# Helical contacts on ribosome-binding factor A

The site on bacterial ribosome-binding factor A posed a mixed chemical problem. Its strands exposed greasy side chains among threonines, while charged helices and a glycine-rich loop lined the edges. A binder had to cover the nonpolar surface without stranding polar groups away from water.

Target sequence: MRRVDEAVRQVIGDAVAGDLKDPRVGFVTVTDVRTSADLRQSRVYVSVLGRSGRPSNQAERETTLEGLRSAHGFLQGRLAGELRLKRTPTLEFLYDETTDRALRVDELIAQEEPS

Starting minibinder, 81 residues: MEKEIKRLEKEFKRATKEFNRQVKEYAKRGTEESERIIRILRLILETIQKKVKKAQDDPELLKETLQGAVKNTKLLTKALQ

Modelled complex:
Amino acid sequence: MRRVDEAVRQVIGDAVAGDLKDPRVGFVTVTDVRTSADLRQSRVYVSVLGRSGRPSNQAERETTLEGLRSAHGFLQGRLAGELRLKRTPTLEFLYDETTDRALRVDELIAQEEPS
Amino acid sequence: MEKEIKRLEKEFKRATKEFNRQVKEYAKRGTEESERIIRILRLILETIQKKVKKAQDDPELLKETLQGAVKNTKLLTKALQ
């Protein structure tokens, strides 16, 4: 399944970075994919950057997730066309909290230390 | 404008080099968690680089995109510290 996960990550990652035209989907990186053993569902984890060099807020994350969900048919169609799987999985979009944990502490320190 | 774009391009290259340097230091931890964090941050940097590449034909957009790219790359580096 790691091979399928990486293939899905590359296809969906490229589509959300370049091909998706929904203004709700901002600065998005696909960071991980976990596909079920029966190939019926892929969990797609995304990271969302803030626009001004700060971590995204909850509203930006929720707006981005909604835009991705609205684009499900387009993204799944792209996946079907490129991977030629016996069954094309449905996509579930989830926020990748690893990035938040890694960035949150450092951002707080930087904001509280005026030069 | 050309002068400021060139300055920002140098700054982005410098920030990217510092990120890569900090990745090497962070990798010494040798844990699955540290490796996952490195992979994720590199994927985010790739997104930043793609956005700069797409802006190349519009100087005003390129300037704005580079300003964000420098700040965001420095933010990624701070996550490794």

All structures and binding outcomes here were computational predictions, presumably fair guesses by a model, and not measured results. The binder met the target through its second and third helices. Each variant was made from the working design, the best so far, and compared with it. Swap positions refer to the binder.

## Helix 2 across the strands

The first swap was K to M at position 54, where the lysine had rested against target G18. The ranking held level. Methionine found no lasting partner, suggesting that the lysine's contact had been worth little.

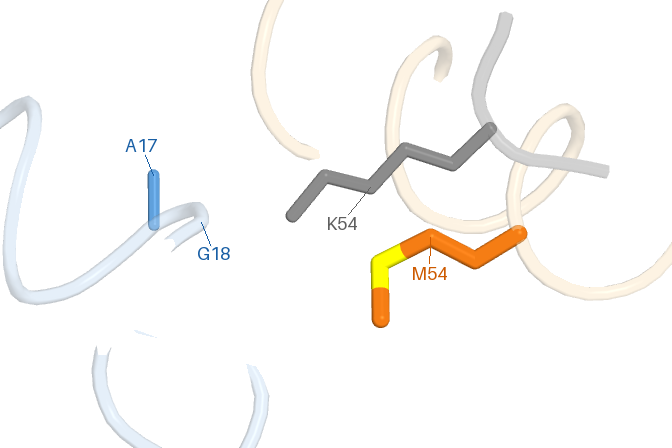
K to M at position 54 near target A17 and G18, with the old side chain gray, the new one orange and target residues blue. Dashes in these pictures mark polar contacts in a single prediction; the text follows the consensus of the predictions, so the two can differ.

The next variant combined I to L at position 40, I to M at position 44 and K to Y at position 54. The old residues had touched target T31 and T98, T29 and L49, and G18, respectively. Predicted binding improved greatly, and this became the working design. Leucine kept target T31, methionine kept T29 and L49, and tyrosine lay against target A17 and G18 while hydrogen-bonding to D14. The ring's added contacts and methionine's flexibility were plausible contributors, but no swap was tested alone.

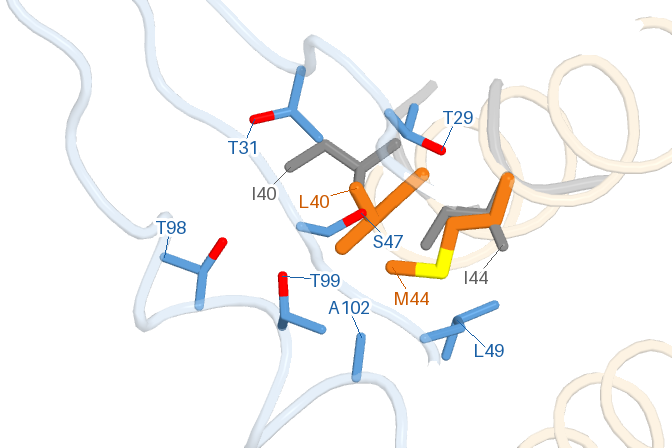
I to M at position 44 and I to L at position 40, with target T29, T31, L49 and T98.

L to V at position 43, E to A at position 64 and K to R at position 78 came together. Leucine had grazed target R9, T29 and T31, glutamate had paired with target R51, and lysine had touched target L108 and R104. The variant ranked lower. Valine met target R9 and T29, and arginine kept only the backbone hydrogen bond to target R104. Losing the salt bridge may have been part of the cost.

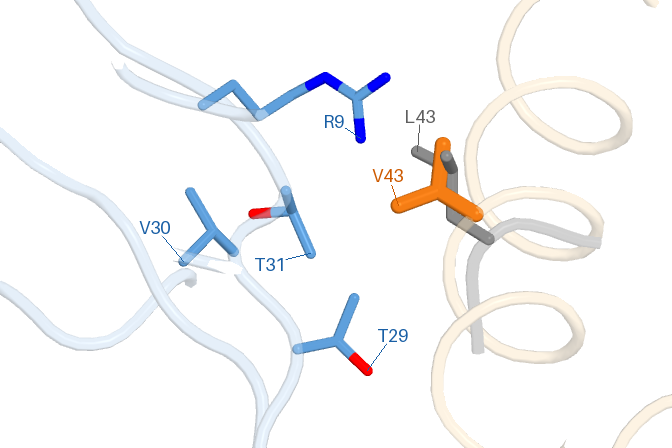
L to V at position 43, with target R9, T29 and T31.

## Around target F27 and the interface rim

N to D at position 72 replaced an amide that had touched target L49 and hydrogen-bonded to the G50 backbone. By the model, this variant was less likely to bind. Aspartate touched target F27 and L49 and bonded to the G53 backbone instead, while binder T65 lost target F27. These mixed changes offered no clear explanation.

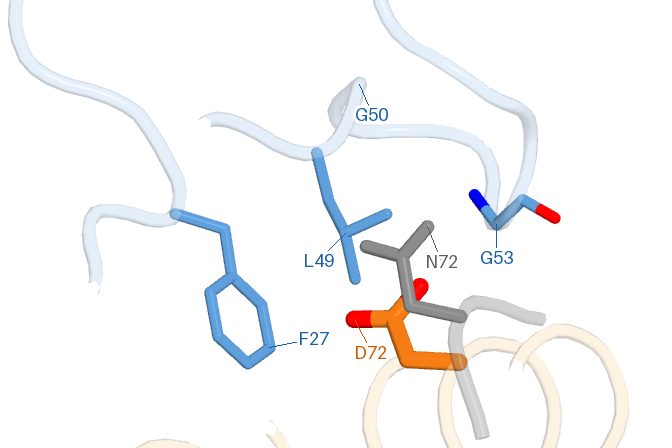
N to D at position 72, with target F27, L49, G50 and G53.

K to G at position 51 was paired with Q to H at position 81. Lysine had lain against target A17 and F27, and glutamine had made a backbone hydrogen bond to target R104. Predicted binding was essentially unchanged. Histidine kept that bond and glycine made no stable contact, so the lysine had probably contributed little.

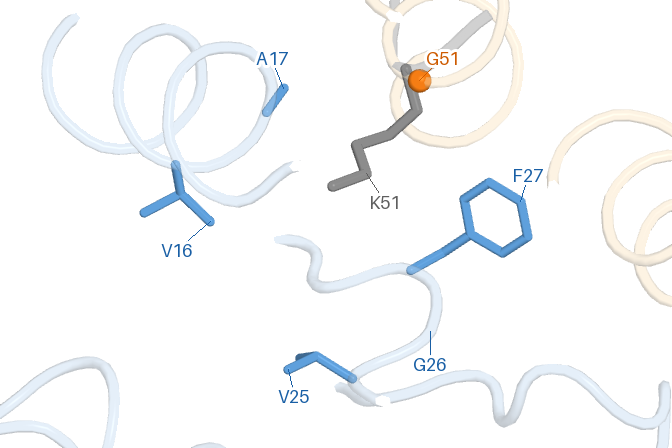
K to G at position 51, with target A17, G26 and F27.

Another variant carried I to F at position 37, T to L at position 47 and E to F at position 64. Isoleucine had touched target A102, threonine had met target F27 and hydrogen-bonded to T29, and glutamate had paired with target R51. It ranked far lower. The model could not place the binder reliably, so added bulk and lost polar bonds were only possible causes.

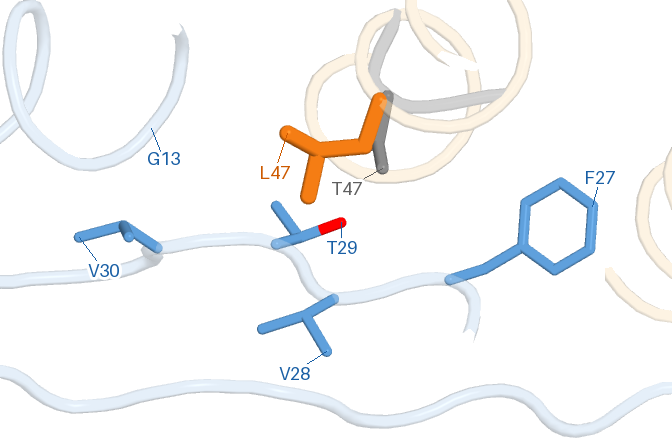
T to L at position 47, laid onto the earlier design's pose, with target F27, V28 and T29.

E to F at position 33 replaced the salt-bridge partner of target R101. The ranking hardly moved. Phenylalanine made no lasting contact, suggesting that this peripheral charge pair was dispensable.

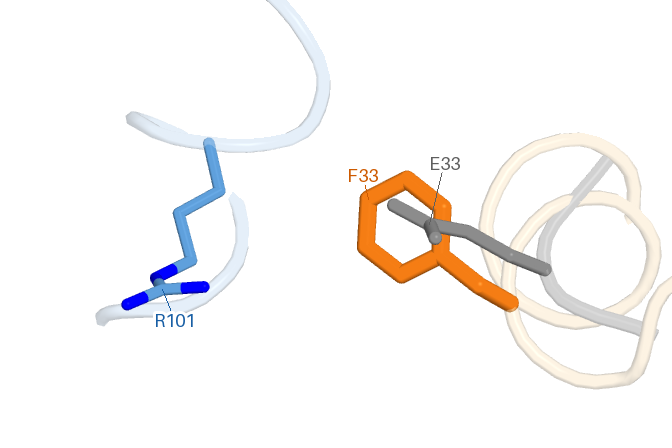
E to F at position 33, with target R101.

K to N at position 71 changed a residue that had leaned on target S52. The variant was about as likely to bind, by the model. Asparagine only brushed target S52 and G53, so close contact there seemed unnecessary.

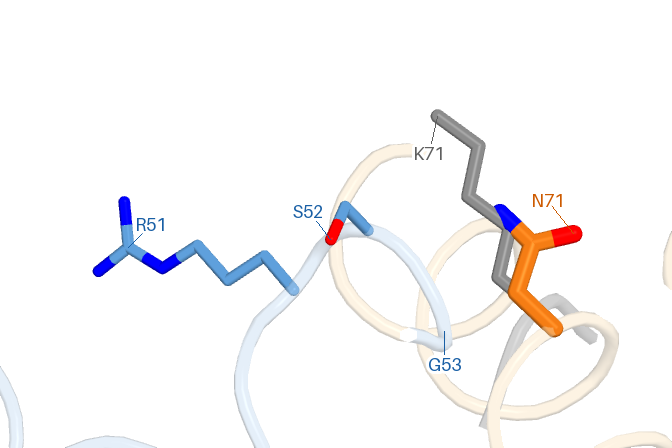
K to N at position 71, with target R51, S52 and G53.

K to Y at position 51 exchanged the lysine lying against target A17 and F27. The swap was predicted to improve binding and entered the working design. Tyrosine kept both contacts, reached target K21 and hydrogen-bonded to the V28 backbone. Its ring probably covered the nonpolar patch while holding the hydroxyl at the strand's edge.

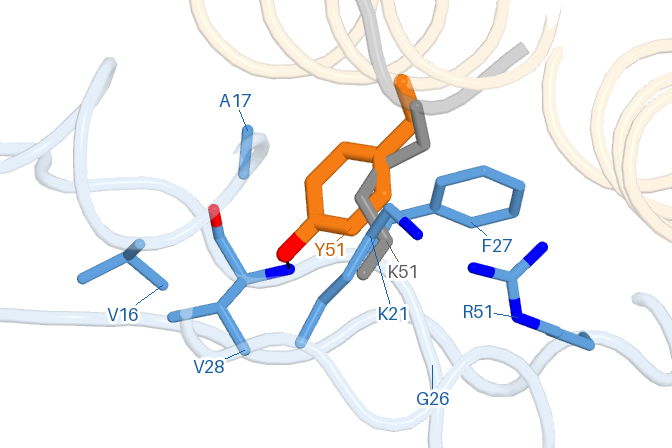
K to Y at position 51, with target A17, K21, F27 and V28.

## Helix 3 and the glycine-rich loop

E to I at position 46 accompanied L to V at position 75. Glutamate had grazed target R9, and leucine had skimmed target L49, G53, R54 and P55. No clear change in binding was predicted. Isoleucine found no steady partner and valine settled against target G53, consistent with loosely constrained positions.

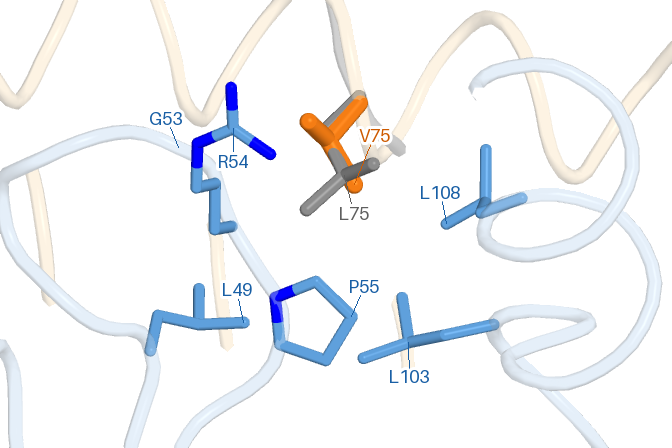
L to V at position 75, with target L49, G53, R54 and P55.

K to S at position 71 shortened the side chain resting on target S52. This variant ranked alongside the working design. Serine lightly touched target R51, S52 and G53, and, like asparagine, suggested that the positive charge was optional.

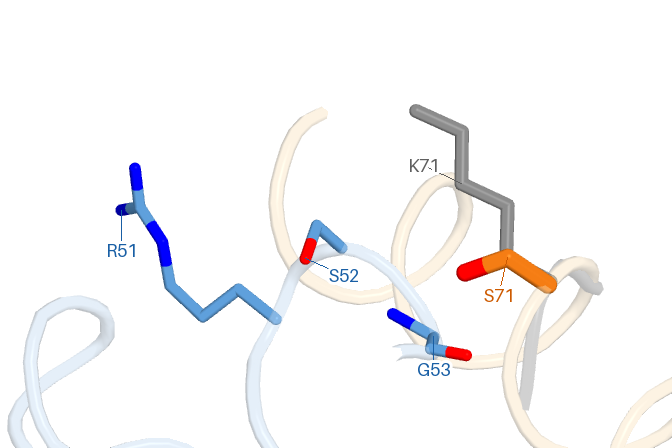
K to S at position 71, with target R51, S52 and G53.

Y to L at position 54, T to D at position 65 and N to R at position 72 were combined. The old residues had hydrogen-bonded to target D14, R51 and the G50 backbone, respectively. Predicted binding was severely impaired. Leucine retained only target A17 and aspartate had no stable contact, although arginine bonded to the target G50 and R51 backbones. The losses may have outweighed that gain, or arginine may have suited the positively charged loop poorly.

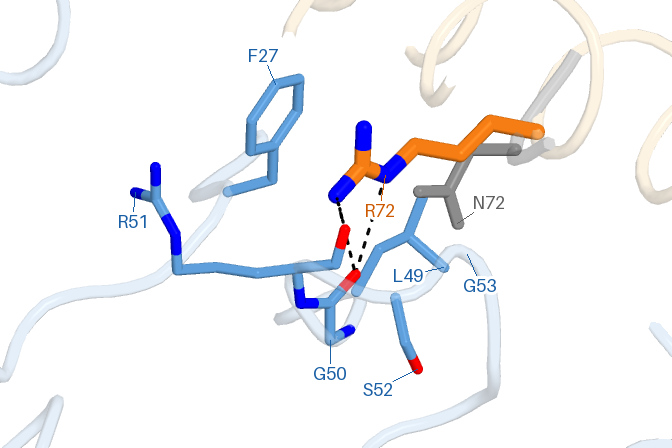
N to R at position 72, with target F27, L49, G50 and R51.

## The central strands and their neighbors

M to S at position 44 came with Y to F at position 51. Methionine had spanned target T29, L49, T99 and L103, while tyrosine had touched target A17, K21 and F27 and bonded to V28. The pair ranked lower. Serine made only glancing contacts, and phenylalanine kept target A17 and F27 but lacked the hydrogen bond. Either poorer filling or the missing hydroxyl could have been responsible.

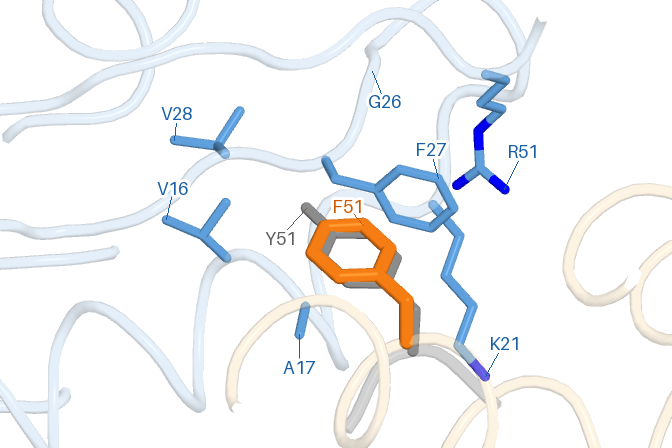
Y to F at position 51, with target A17, K21, F27 and V28.

A to N at position 69 enlarged a residue that had just reached target F27. The model judged binding less likely. Asparagine still only grazed that ring, and binder N72 lost contact with it, perhaps because the larger polar group disturbed local packing.

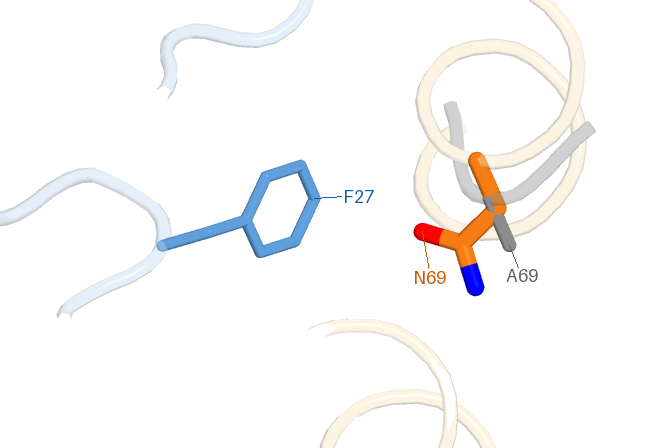
A to N at position 69, with target F27.

T to H at position 47 was joined by K to N at position 50. Threonine had touched target F27 and hydrogen-bonded to T29, whereas lysine had skimmed target Q10, G13, D14 and A17. The ranking fell steeply. Histidine met target G13 and T29 without the bond, and asparagine brushed target D14 and A17. As with leucine, bulk at position 47 was a plausible cause, though it was not isolated.

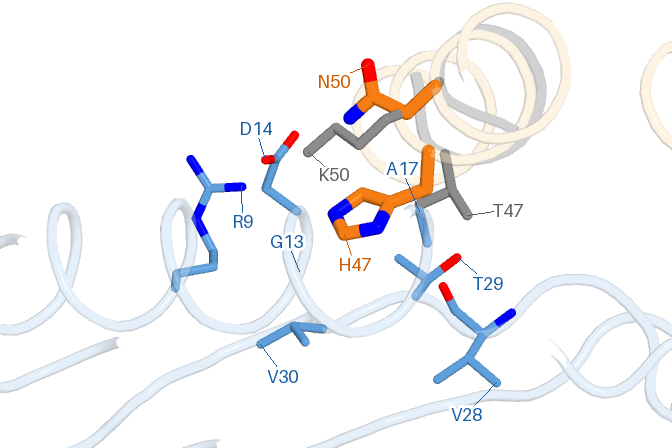
T to H at position 47 and K to N at position 50, with target G13, D14, A17 and T29.

One variant joined L to Y at position 43, E to Q at position 46 and N to L at position 72. Leucine had touched target T31, glutamate had grazed target R9, and asparagine had met target F27 and L49 and bonded to G50. The set was predicted to impair binding. Tyrosine shifted to target R9, glutamine had no steady partner, and the new leucine touched target F27, L49, G53 and R54. The lost hydrogen bond to the loop may have mattered.

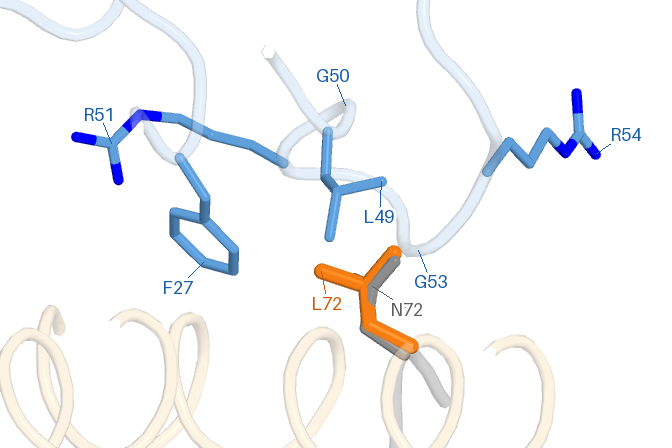
N to L at position 72, with target F27, L49, G53 and R54.

M to I at position 44 and Y to K at position 51 were tried with K to R at position 78. Methionine had bridged the target's strands and helix, tyrosine had bonded to target V28, and lysine had lacked a stable partner. By the model, binding became far less likely. Isoleucine missed target T99 and L103, and the V28 bond disappeared. Arginine's contacts with target R104, L108 and Q111 apparently could not compensate.

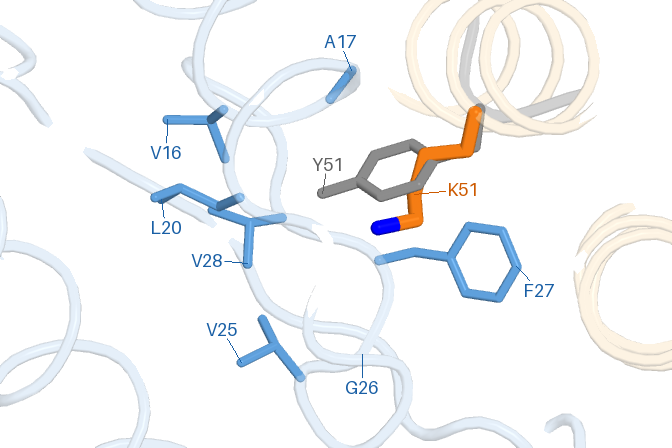
Y to K at position 51, with target A17, F27 and V28.

T to S at position 47 was combined with N to D at position 72. Both old residues had touched target F27, with threonine hydrogen-bonded to target T29 and asparagine to the target G50 backbone. The variant ranked higher and became the working design. Serine kept the target T29 bond and added one to the V28 backbone. Aspartate bonded to the backbones of target R51, S52 and G53, as suits a carboxylate facing backbone NH groups. Because aspartate alone had ranked lower earlier, either serine supplied the gain or aspartate benefited from its new setting, which included binder Y51.

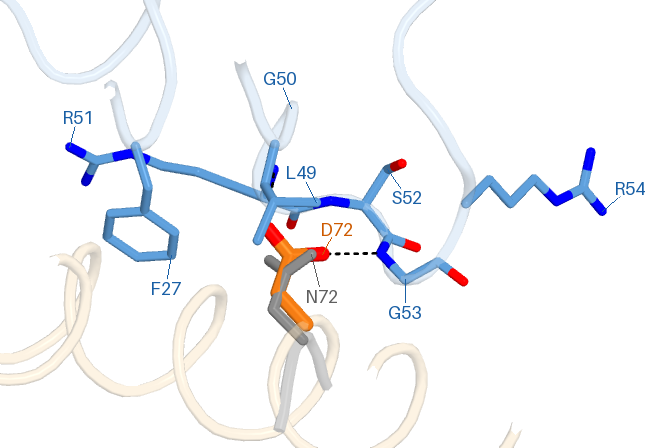
N to D at position 72, with target F27, L49, R51, S52 and G53.

## The whole interface

That variant was the best overall and ranked far above the start. It carried binder L40, M44, S47, Y51, Y54 and D72.

Final sequence: MEKEIKRLEKEFKRATKEFNRQVKEYAKRGTEESERIIRLLRLMLESIQKYVKYAQDDPELLKETLQGAVKDTKLLTKALQ

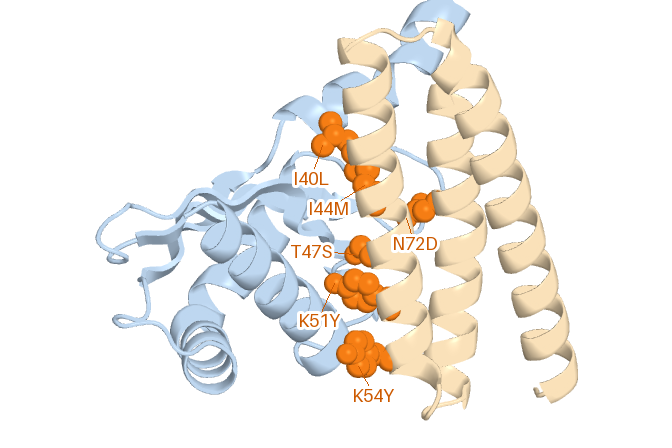
The final complex, with the target pale blue, the binder pale orange and side chains that differ from the start as orange spheres.

The predictions favored side chains that combined packing with hydrogen bonding. Tyrosine at position 51, covering target A17 and F27 and bonding to V28, had the clearest support. Evidence from combined swaps favored tyrosine at 54 beside target D14, a long nonpolar residue at 44 over target L49, and a small hydroxyl residue at 47 beside target T29. Position 72 seemed to need a compact hydrogen-bond acceptor for the target's loop, with aspartate favored only alongside binder S47 and Y51.

The predictions argued against bulk at 47, asparagine at 69, and combinations that shortened 44 or removed the tyrosines' hydrogen bonds. They were largely indifferent to the swaps tried at rim positions 33, 71 and 75.